Reshaping a minibinder against a Pseudomonadota protein, substitution by substitution

The target, annotated as an arsenate reductase-related protein of the glutaredoxin family, is: MIRQTLIAAALAAAGFAHAGDLKLSVYNADGNSFNVSSVLVTGDKDAVLIDTGFTRADAYRIAAKVLDSGKNLKTIYVSQADPDYYFGASVLKQIFPKAELVAAPEVLAHIKGNVKGKVAFWGPKMGANAPQANRCCRPR

The starting binder, 90 residues long, is: GEEKMLKKELEMEEITPQAARIIIMIFKFMKGNEDVTVKYDPKTNEITIKPNPDFDSDEILERLMMFLEELKEILSEIKRLRKKMRGRDR

In silico complex, binder last:
Amino acid sequence: MIRQTLIAAALAAAGFAHAGDLKLSVYNADGNSFNVSSVLVTGDKDAVLIDTGFTRADAYRIAAKVLDSGKNLKTIYVSQADPDYYFGASVLKQIFPKAELVAAPEVLAHIKGNVKGKVAFWGPKMGANAPQANRCCRPR
Amino acid sequence: GEEKMLKKELEMEEITPQAARIIIMIFKFMKGNEDVTVKYDPKTNEITIKPNPDFDSDEILERLMMFLEELKEILSEIKRLRKKMRGRDR
């Protein structure tokens, strides 16, 4: 009853919106990045990215997917506090500075508390693929 | 569980647990009020979610962005409640 009423009201108030497909493009990193995944969700005009990869190369491959989509990246969401989900964020924020980088407060607190140690541990092992410091937060 | 069901339904044998969690979260969000058709293209590694014909994909995407913000708040509230419950200790 209620569902039928809502559908009828929508039909009466406006013409049908033609839905474009919602696409999820999955980037799967290799074993050097712990097989981490990143999911790009695109609509007709906008996009949301979930997780950013481990290496700079991961992040550039993810960025290429965003560019190829032709969509406006609105949000970069970091779902977990481990480095393989957020190390790529600095590259992605550099390329897409208008995108809002977000995480749950608990996730962000863990990242903030651990990032210095994680970069010190992983950075020497990663060479040119090591994360860059966040430019907006980099001390002079 | 739901992860195994998703792999079988989409015929994705190479999905990581992390990608599966994200896709399941989005799928549950999409199906909460709407029926959708889901298709996986292994050549492009893309999942297409075709919403109910009456849906605008950018409207759904905007609702997903709002859902991700709500998820942030829910996780923060859970932490606050656990802290409050421990603090009520006599």

The site combines an exposed strand edge with a neighboring hydrophobic patch. The binder's second strand pairs with target L22, L24 and V26, while its second and third helices cover target V39, V41, V48, I50 and Y77. Acidic loop residues D21 and D44 lie at the rim. All structures here are predicted, and every binding outcome is computed from their interfaces rather than measured. Each mutant is built on and compared with the baseline, the best design so far.

We begin with R21T/I49K. Binder R21 grazes target Q80, and I49 shares a backbone hydrogen bond with target L22. Modeling suggests that the mutant loses much of its affinity. No reliable pose emerges, so there are no new contacts to inspect. Lysine keeps the backbone groups needed for pairing, but its charge may be unwelcome beside the target's leucines. R21T could also contribute.

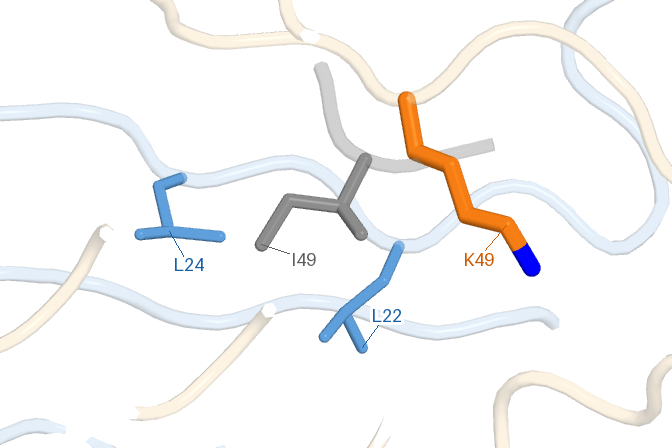
I49K with target L22 and L24, showing the old side chain in gray, the new one in orange and target residues in blue. Each close-up shows one of several predicted models, with close polar atoms joined by dashes; the text follows the consensus of the predictions, so the two can differ.

D54S/E69Q neutralizes two acidic binder residues, neither in steady contact with the target. Per the model, binding moves neither up nor down to any clear degree. The pose shifts, with S54 brushing target A19 and Q69 skimming Y77 and V102 through P105. Such glancing contacts probably bury too little surface to matter, and the baseline stays.

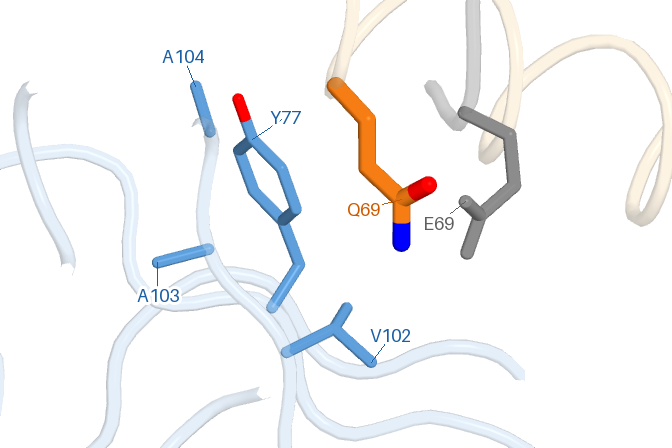
E69Q with target Y77, V102, A103 and A104.

In K50H/L64A, binder K50 starts out in a salt bridge with target D21, and L64 rests on target V41. The pair is expected to weaken binding, and the model cannot place the mutant with confidence. Histidine is shorter than lysine and mostly uncharged, while alanine offers much less hydrophobic surface than leucine. Either loss could be responsible.

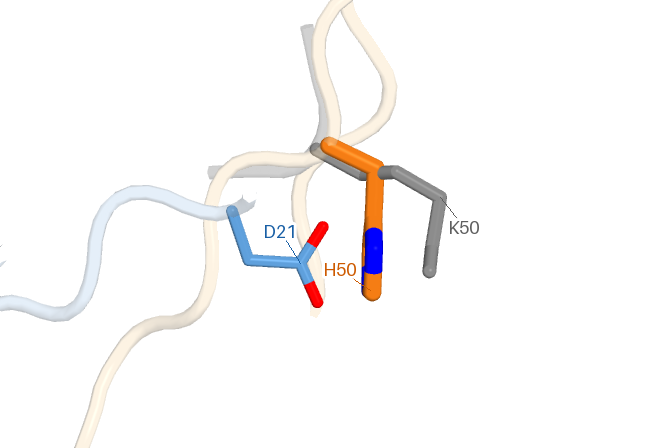
K50H with target D21.

I47L/I49E alters the binder residues whose backbones pair with target L24 and L22, respectively. Put simply, it is predicted to make the binder stick far less tightly. Again there is no dependable pose. Both charges have now accompanied a large loss at position 49, which suggests a need for a nonpolar side chain, although neither was tested alone. Leucine also favors strands less than the beta-branched isoleucine does.

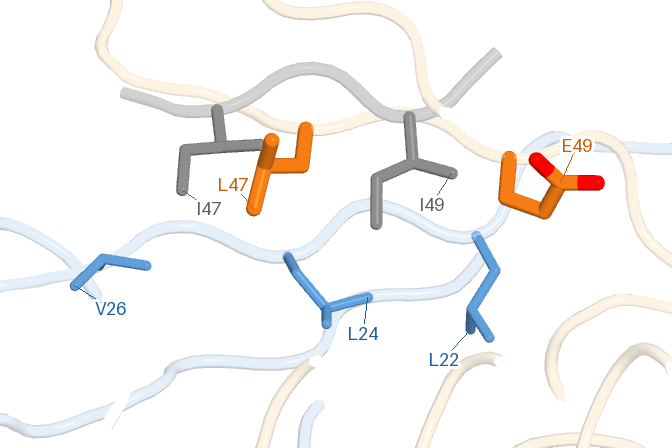
I47L/I49E with target L22, L24 and V26.

Next is P53K/L75Q/R82N. Binder P53 and R82 have no steady target partner, and L75 just reaches target A104. Under these substitutions, predicted binding is far better, and the mutant becomes the baseline. The pose shifts: Q75 lightly touches target Y77, S79, A104 and V107, N82 brushes Q80 and Y85, and K53 makes no steady contact. These faint contacts do not explain so large a gain. The binder may seat better overall, but no single substitution can be credited.

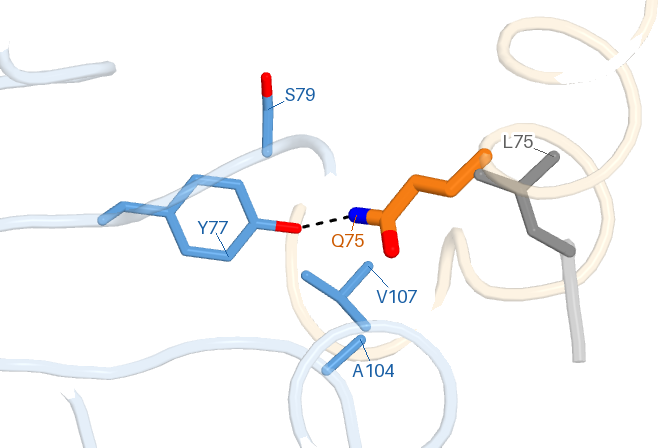
L75Q with target Y77, S79, A104 and V107, the old binder laid onto the new pose.

T48L/N82D changes binder T48, which lies against target D21, and the new N82 near target Q80 and Y85. Modeling suggests that the binder loses affinity. L48 spreads across target A17, D21 and K23. Binder D82 hydrogen bonds to Y85, but also comes close to the target's own D82 and D84. Repulsion among these acids may outweigh the added contacts.

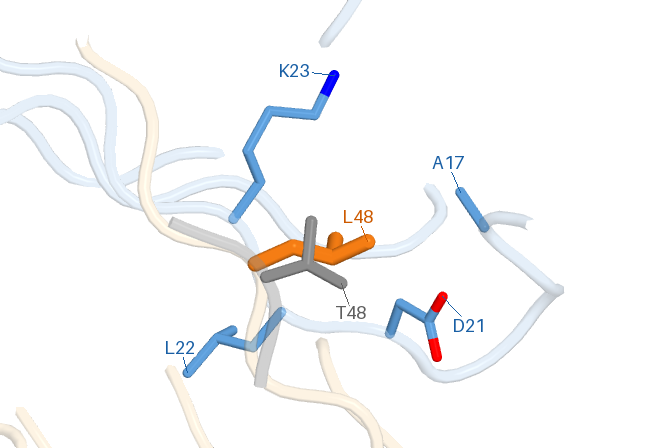
T48L with target A17, D21, L22 and K23, the old binder laid onto the new pose.

T48I/M65L revisits binder T48, beside target D21, along with M65, which sits on target V48 and T75. Per the model, binding moves upward, and both substitutions are carried forward. I48 contacts target D21 and K23, and L65 keeps methionine's partners. Binder L61 gains target A47, though Q18 gives up hydrogen bonds to S37 and D51. Unlike the leucine tried earlier, isoleucine preserves threonine's strand-friendly branching while adding nonpolar surface. That may help, as may the less flexible side chain at 65.

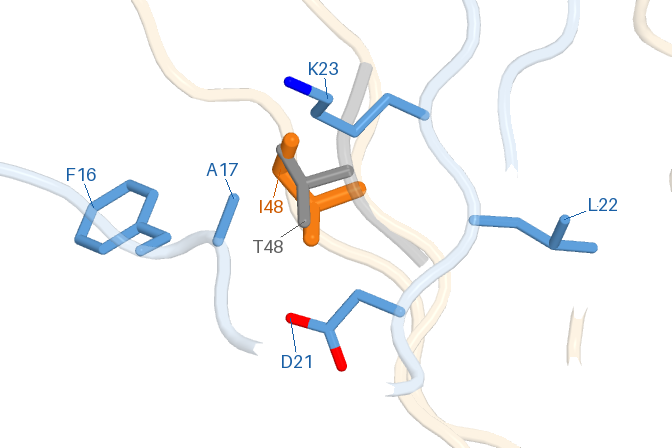
T48I with target F16, A17, D21, L22 and K23.

L65I/L68M concerns the binder's third helix, where L65 covers target V48 and T75, and L68 contacts target I50 and Y77, with a backbone hydrogen bond to the latter. The change is expected to improve binding, and this mutant becomes the baseline. I65 now reaches Y77 as well, M68 keeps the old contacts, and binder K72 settles onto target A104 and V107. Hydrophobic residues of similar size but different shape seem to fit the helix more closely around the tyrosine.

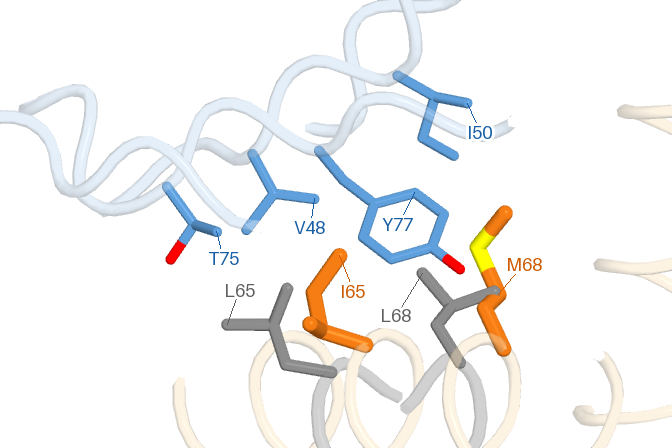
L65I/L68M with target V48, I50, T75 and Y77.

In S76K/I78M, binder S76 initially hydrogen bonds to target E106, while I78 has no steady target contact. Put simply, the mutant is predicted to stick about as tightly as before, so it is not kept. K76 leans on E106 without forming a salt bridge, and M78 finds no partner. One modest contact apparently replaces another: bringing opposite charges together does not guarantee a gain.

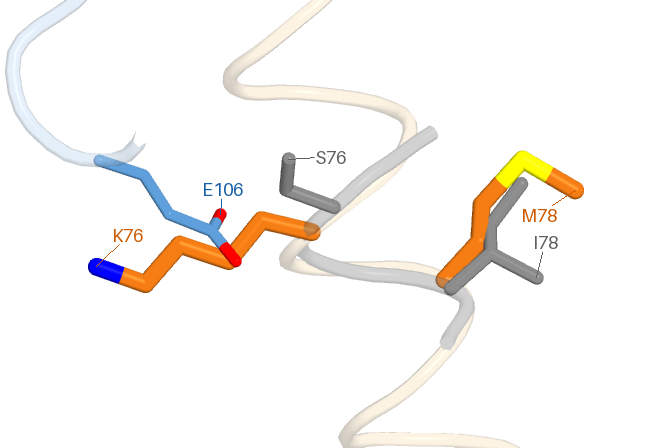
S76K/I78M with target E106.

K50R/L61A/K72R touches separate parts of the interface. Binder K50 pairs with target D21, L61 nestles among target L22, V41 and D46 through V48, and K72 lies on A104 and V107. Under these substitutions, computed binding is far worse. The binder adopts a different pose, with A61 against target I7 and A8. R72 contacts S79 and Q80 but approaches the positive R3, while R50 keeps the salt bridge. Alanine probably cannot fill the space that leucine occupied.

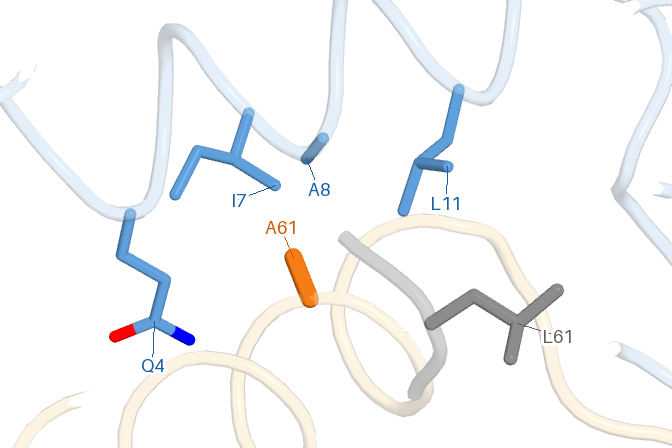
L61A with target Q4, I7, A8 and L11, the old binder laid onto the new pose.

With Q18K/I26Y/P51L, the old binder residues are Q18, grazing target F34, N35 and S37; I26, on target L24; and P51, on target G20. Modeling suggests a large loss of affinity. In a different pose, K18 meets target N28, and L51 touches A19 and bonds to the G20 backbone, but Y26 has no steady contact. Tyrosine may be too bulky for the spot against L24, though the other substitutions could also drive the rearrangement.

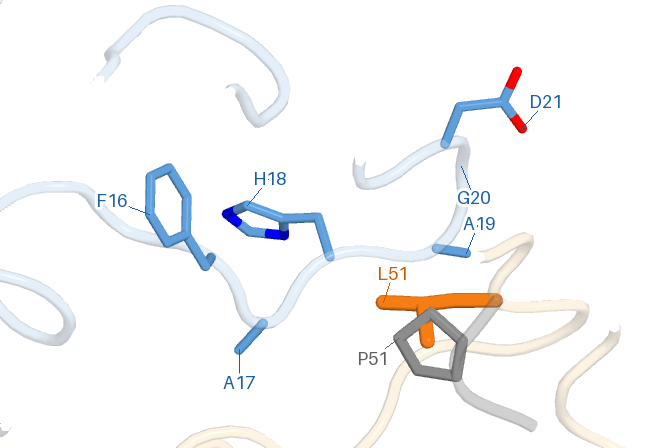
P51L with target F16 through D21.

L61A/K72R again replaces the leucine in the target's L22, V41 and V48 patch and the lysine on A104 and V107, this time retaining binder K50. Per the model, binding moves sharply downward. The pose again differs, with A61 on target Q4, I7 and A8, and R72 on Q80. The earlier loss therefore does not require K50R. Removing the well-packed leucine is the likelier cause, but it has not been separated from K72R.

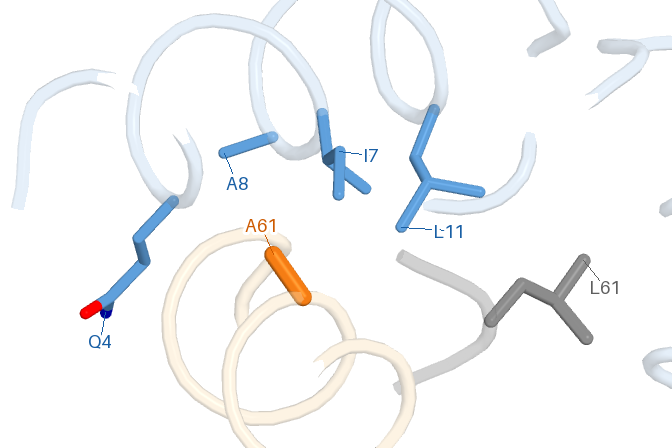
L61A with target Q4, I7, A8 and L11, the old binder laid onto the new pose.

E62M/I65L changes binder E62, which has no steady target contact, and I65, which covers target V48, T75 and Y77. It is expected to weaken binding. M62 gains no partner, and L65 touches the same residues as isoleucine. However, binder M68 and E69 lose, respectively, a backbone hydrogen bond and a packing contact with Y77, even as binder I60 gains target L22. Isoleucine may position the helix better, consistent with L65I/L68M, though E62M clouds the comparison.

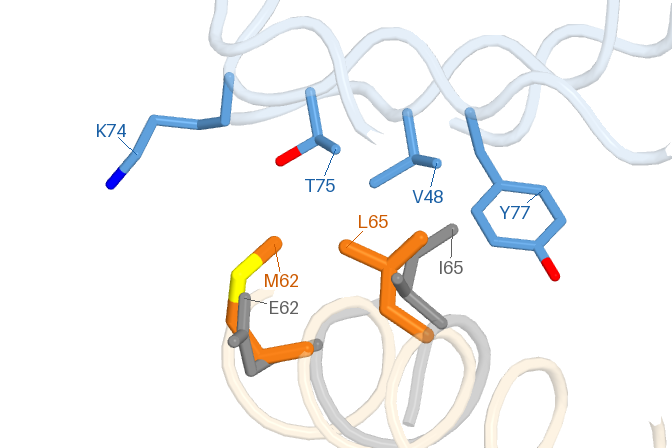
E62M/I65L with target V48, K74, T75 and Y77.

E46F/I47V returns to the binder's strand, where E46 lies against target K23 and I47 pairs with target L24. Put simply, the binder is predicted to stick much less tightly. F46 contacts K23 and S25, and V47 keeps the backbone bond. Binder Q18 gains target D51 and Y85, but I48 loses K23, I65 loses Y77 and K72 loses V107. Removing an acid beside a lysine, or trimming the isoleucine, may loosen the fit well beyond the strand.

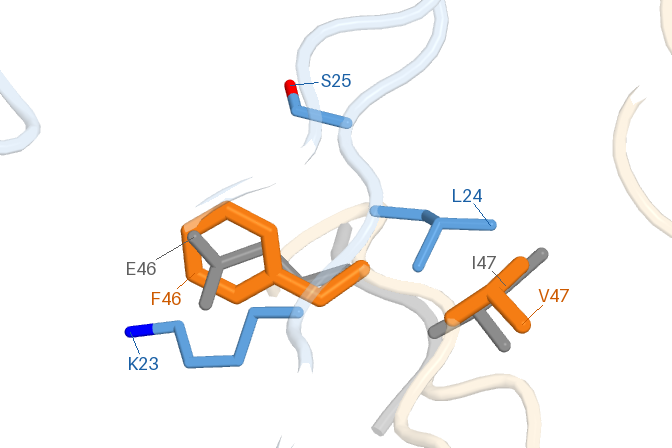
E46F/I47V with target K23, L24 and S25.

In F55V/S57P/M68P, binder F55 originally skims target G20, S57 hydrogen bonds to target D44, and M68 engages target I50 and Y77. Under this combination, modeled binding is far worse. V55 still skims G20, and P57 contacts G20, G43 and D44 without the hydrogen bonds. P68 has no steady contact, and despite a few gains elsewhere, binder I65 and E69 lose Y77. Proline lacks a backbone NH and tends to bend helices, so it probably does particular harm midway along this one at 68.

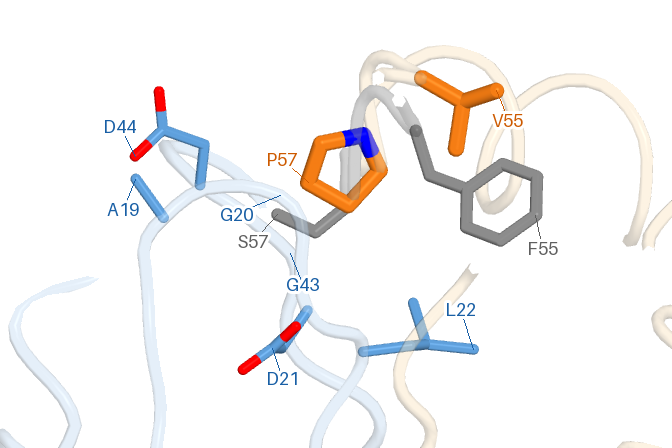
F55V/S57P with target A19 through L22, G43 and D44.

S57F/D58K/E73Y replaces binder S57 and D58, which hydrogen bond to the target's D44 to D46 backbone, and E73, which rests on target P105. Modeling suggests that much of the affinity is lost. The pose shifts: F57 lands on target L22, K58 and Y73 only brush L11 and Q80, and binder I22 loses V39 and I50. Lysine might seem a better neighbor for an acidic loop, but it cannot accept backbone hydrogen bonds through its side chain as aspartate does. Those bonds may matter more than charge here.

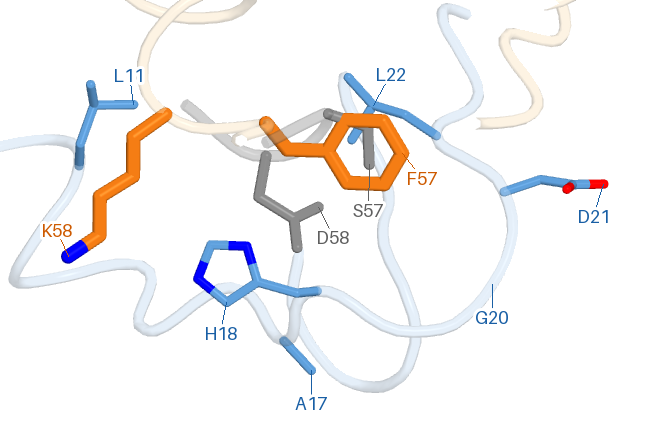
S57F/D58K with target L11, A17, H18, G20, D21 and L22, the old binder laid onto the new pose.

The best design overall is the baseline reached with L65I/L68M, which differs from the start by T48I/P53K/M65I/L68M/L75Q/R82N. Its interface is modeled with confidence, and it is predicted to bind far better than the starting binder.

Its sequence is: GEEKMLKKELEMEEITPQAARIIIMIFKFMKGNEDVTVKYDPKTNEIIIKPNKDFDSDEILERLIMFMEELKEIQSEIKRLNKKMRGRDR

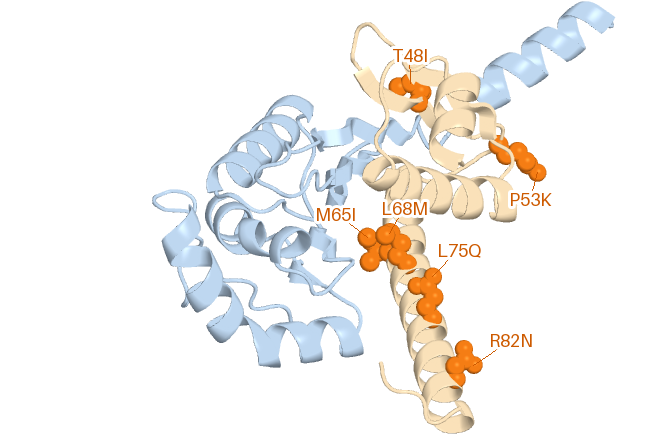
The whole final complex, with the target pale blue, the binder pale orange and side chains that differ from the start as orange spheres.

For this target, the predictions favor a paired strand backed by close hydrophobic packing, with the caveat that substitutions were always tested in groups. On the binder's strand, they favor beta-branched isoleucines at 47 through 49 along target D21 to L24, flanked by an acid at 46 near target K23 and a positive residue at 50 for target D21. On the helices, they favor I22 and I26 against target V39, I50 and L24, a full-sized leucine at 61 over L22, V41 and V48, and I65 with M68 around Y77. Small polar residues at 57 and 58 suit the backbone of the target's D44 loop, and K72 fits over A104 and V107. K53, Q75 and N82 are worth keeping as a set, though their role is unclear. The predictions argue against charge at 49, alanine at 61, bulky residues at 26, 57 or 58, proline within the third helix, and an acid at 82 facing the target's aspartates.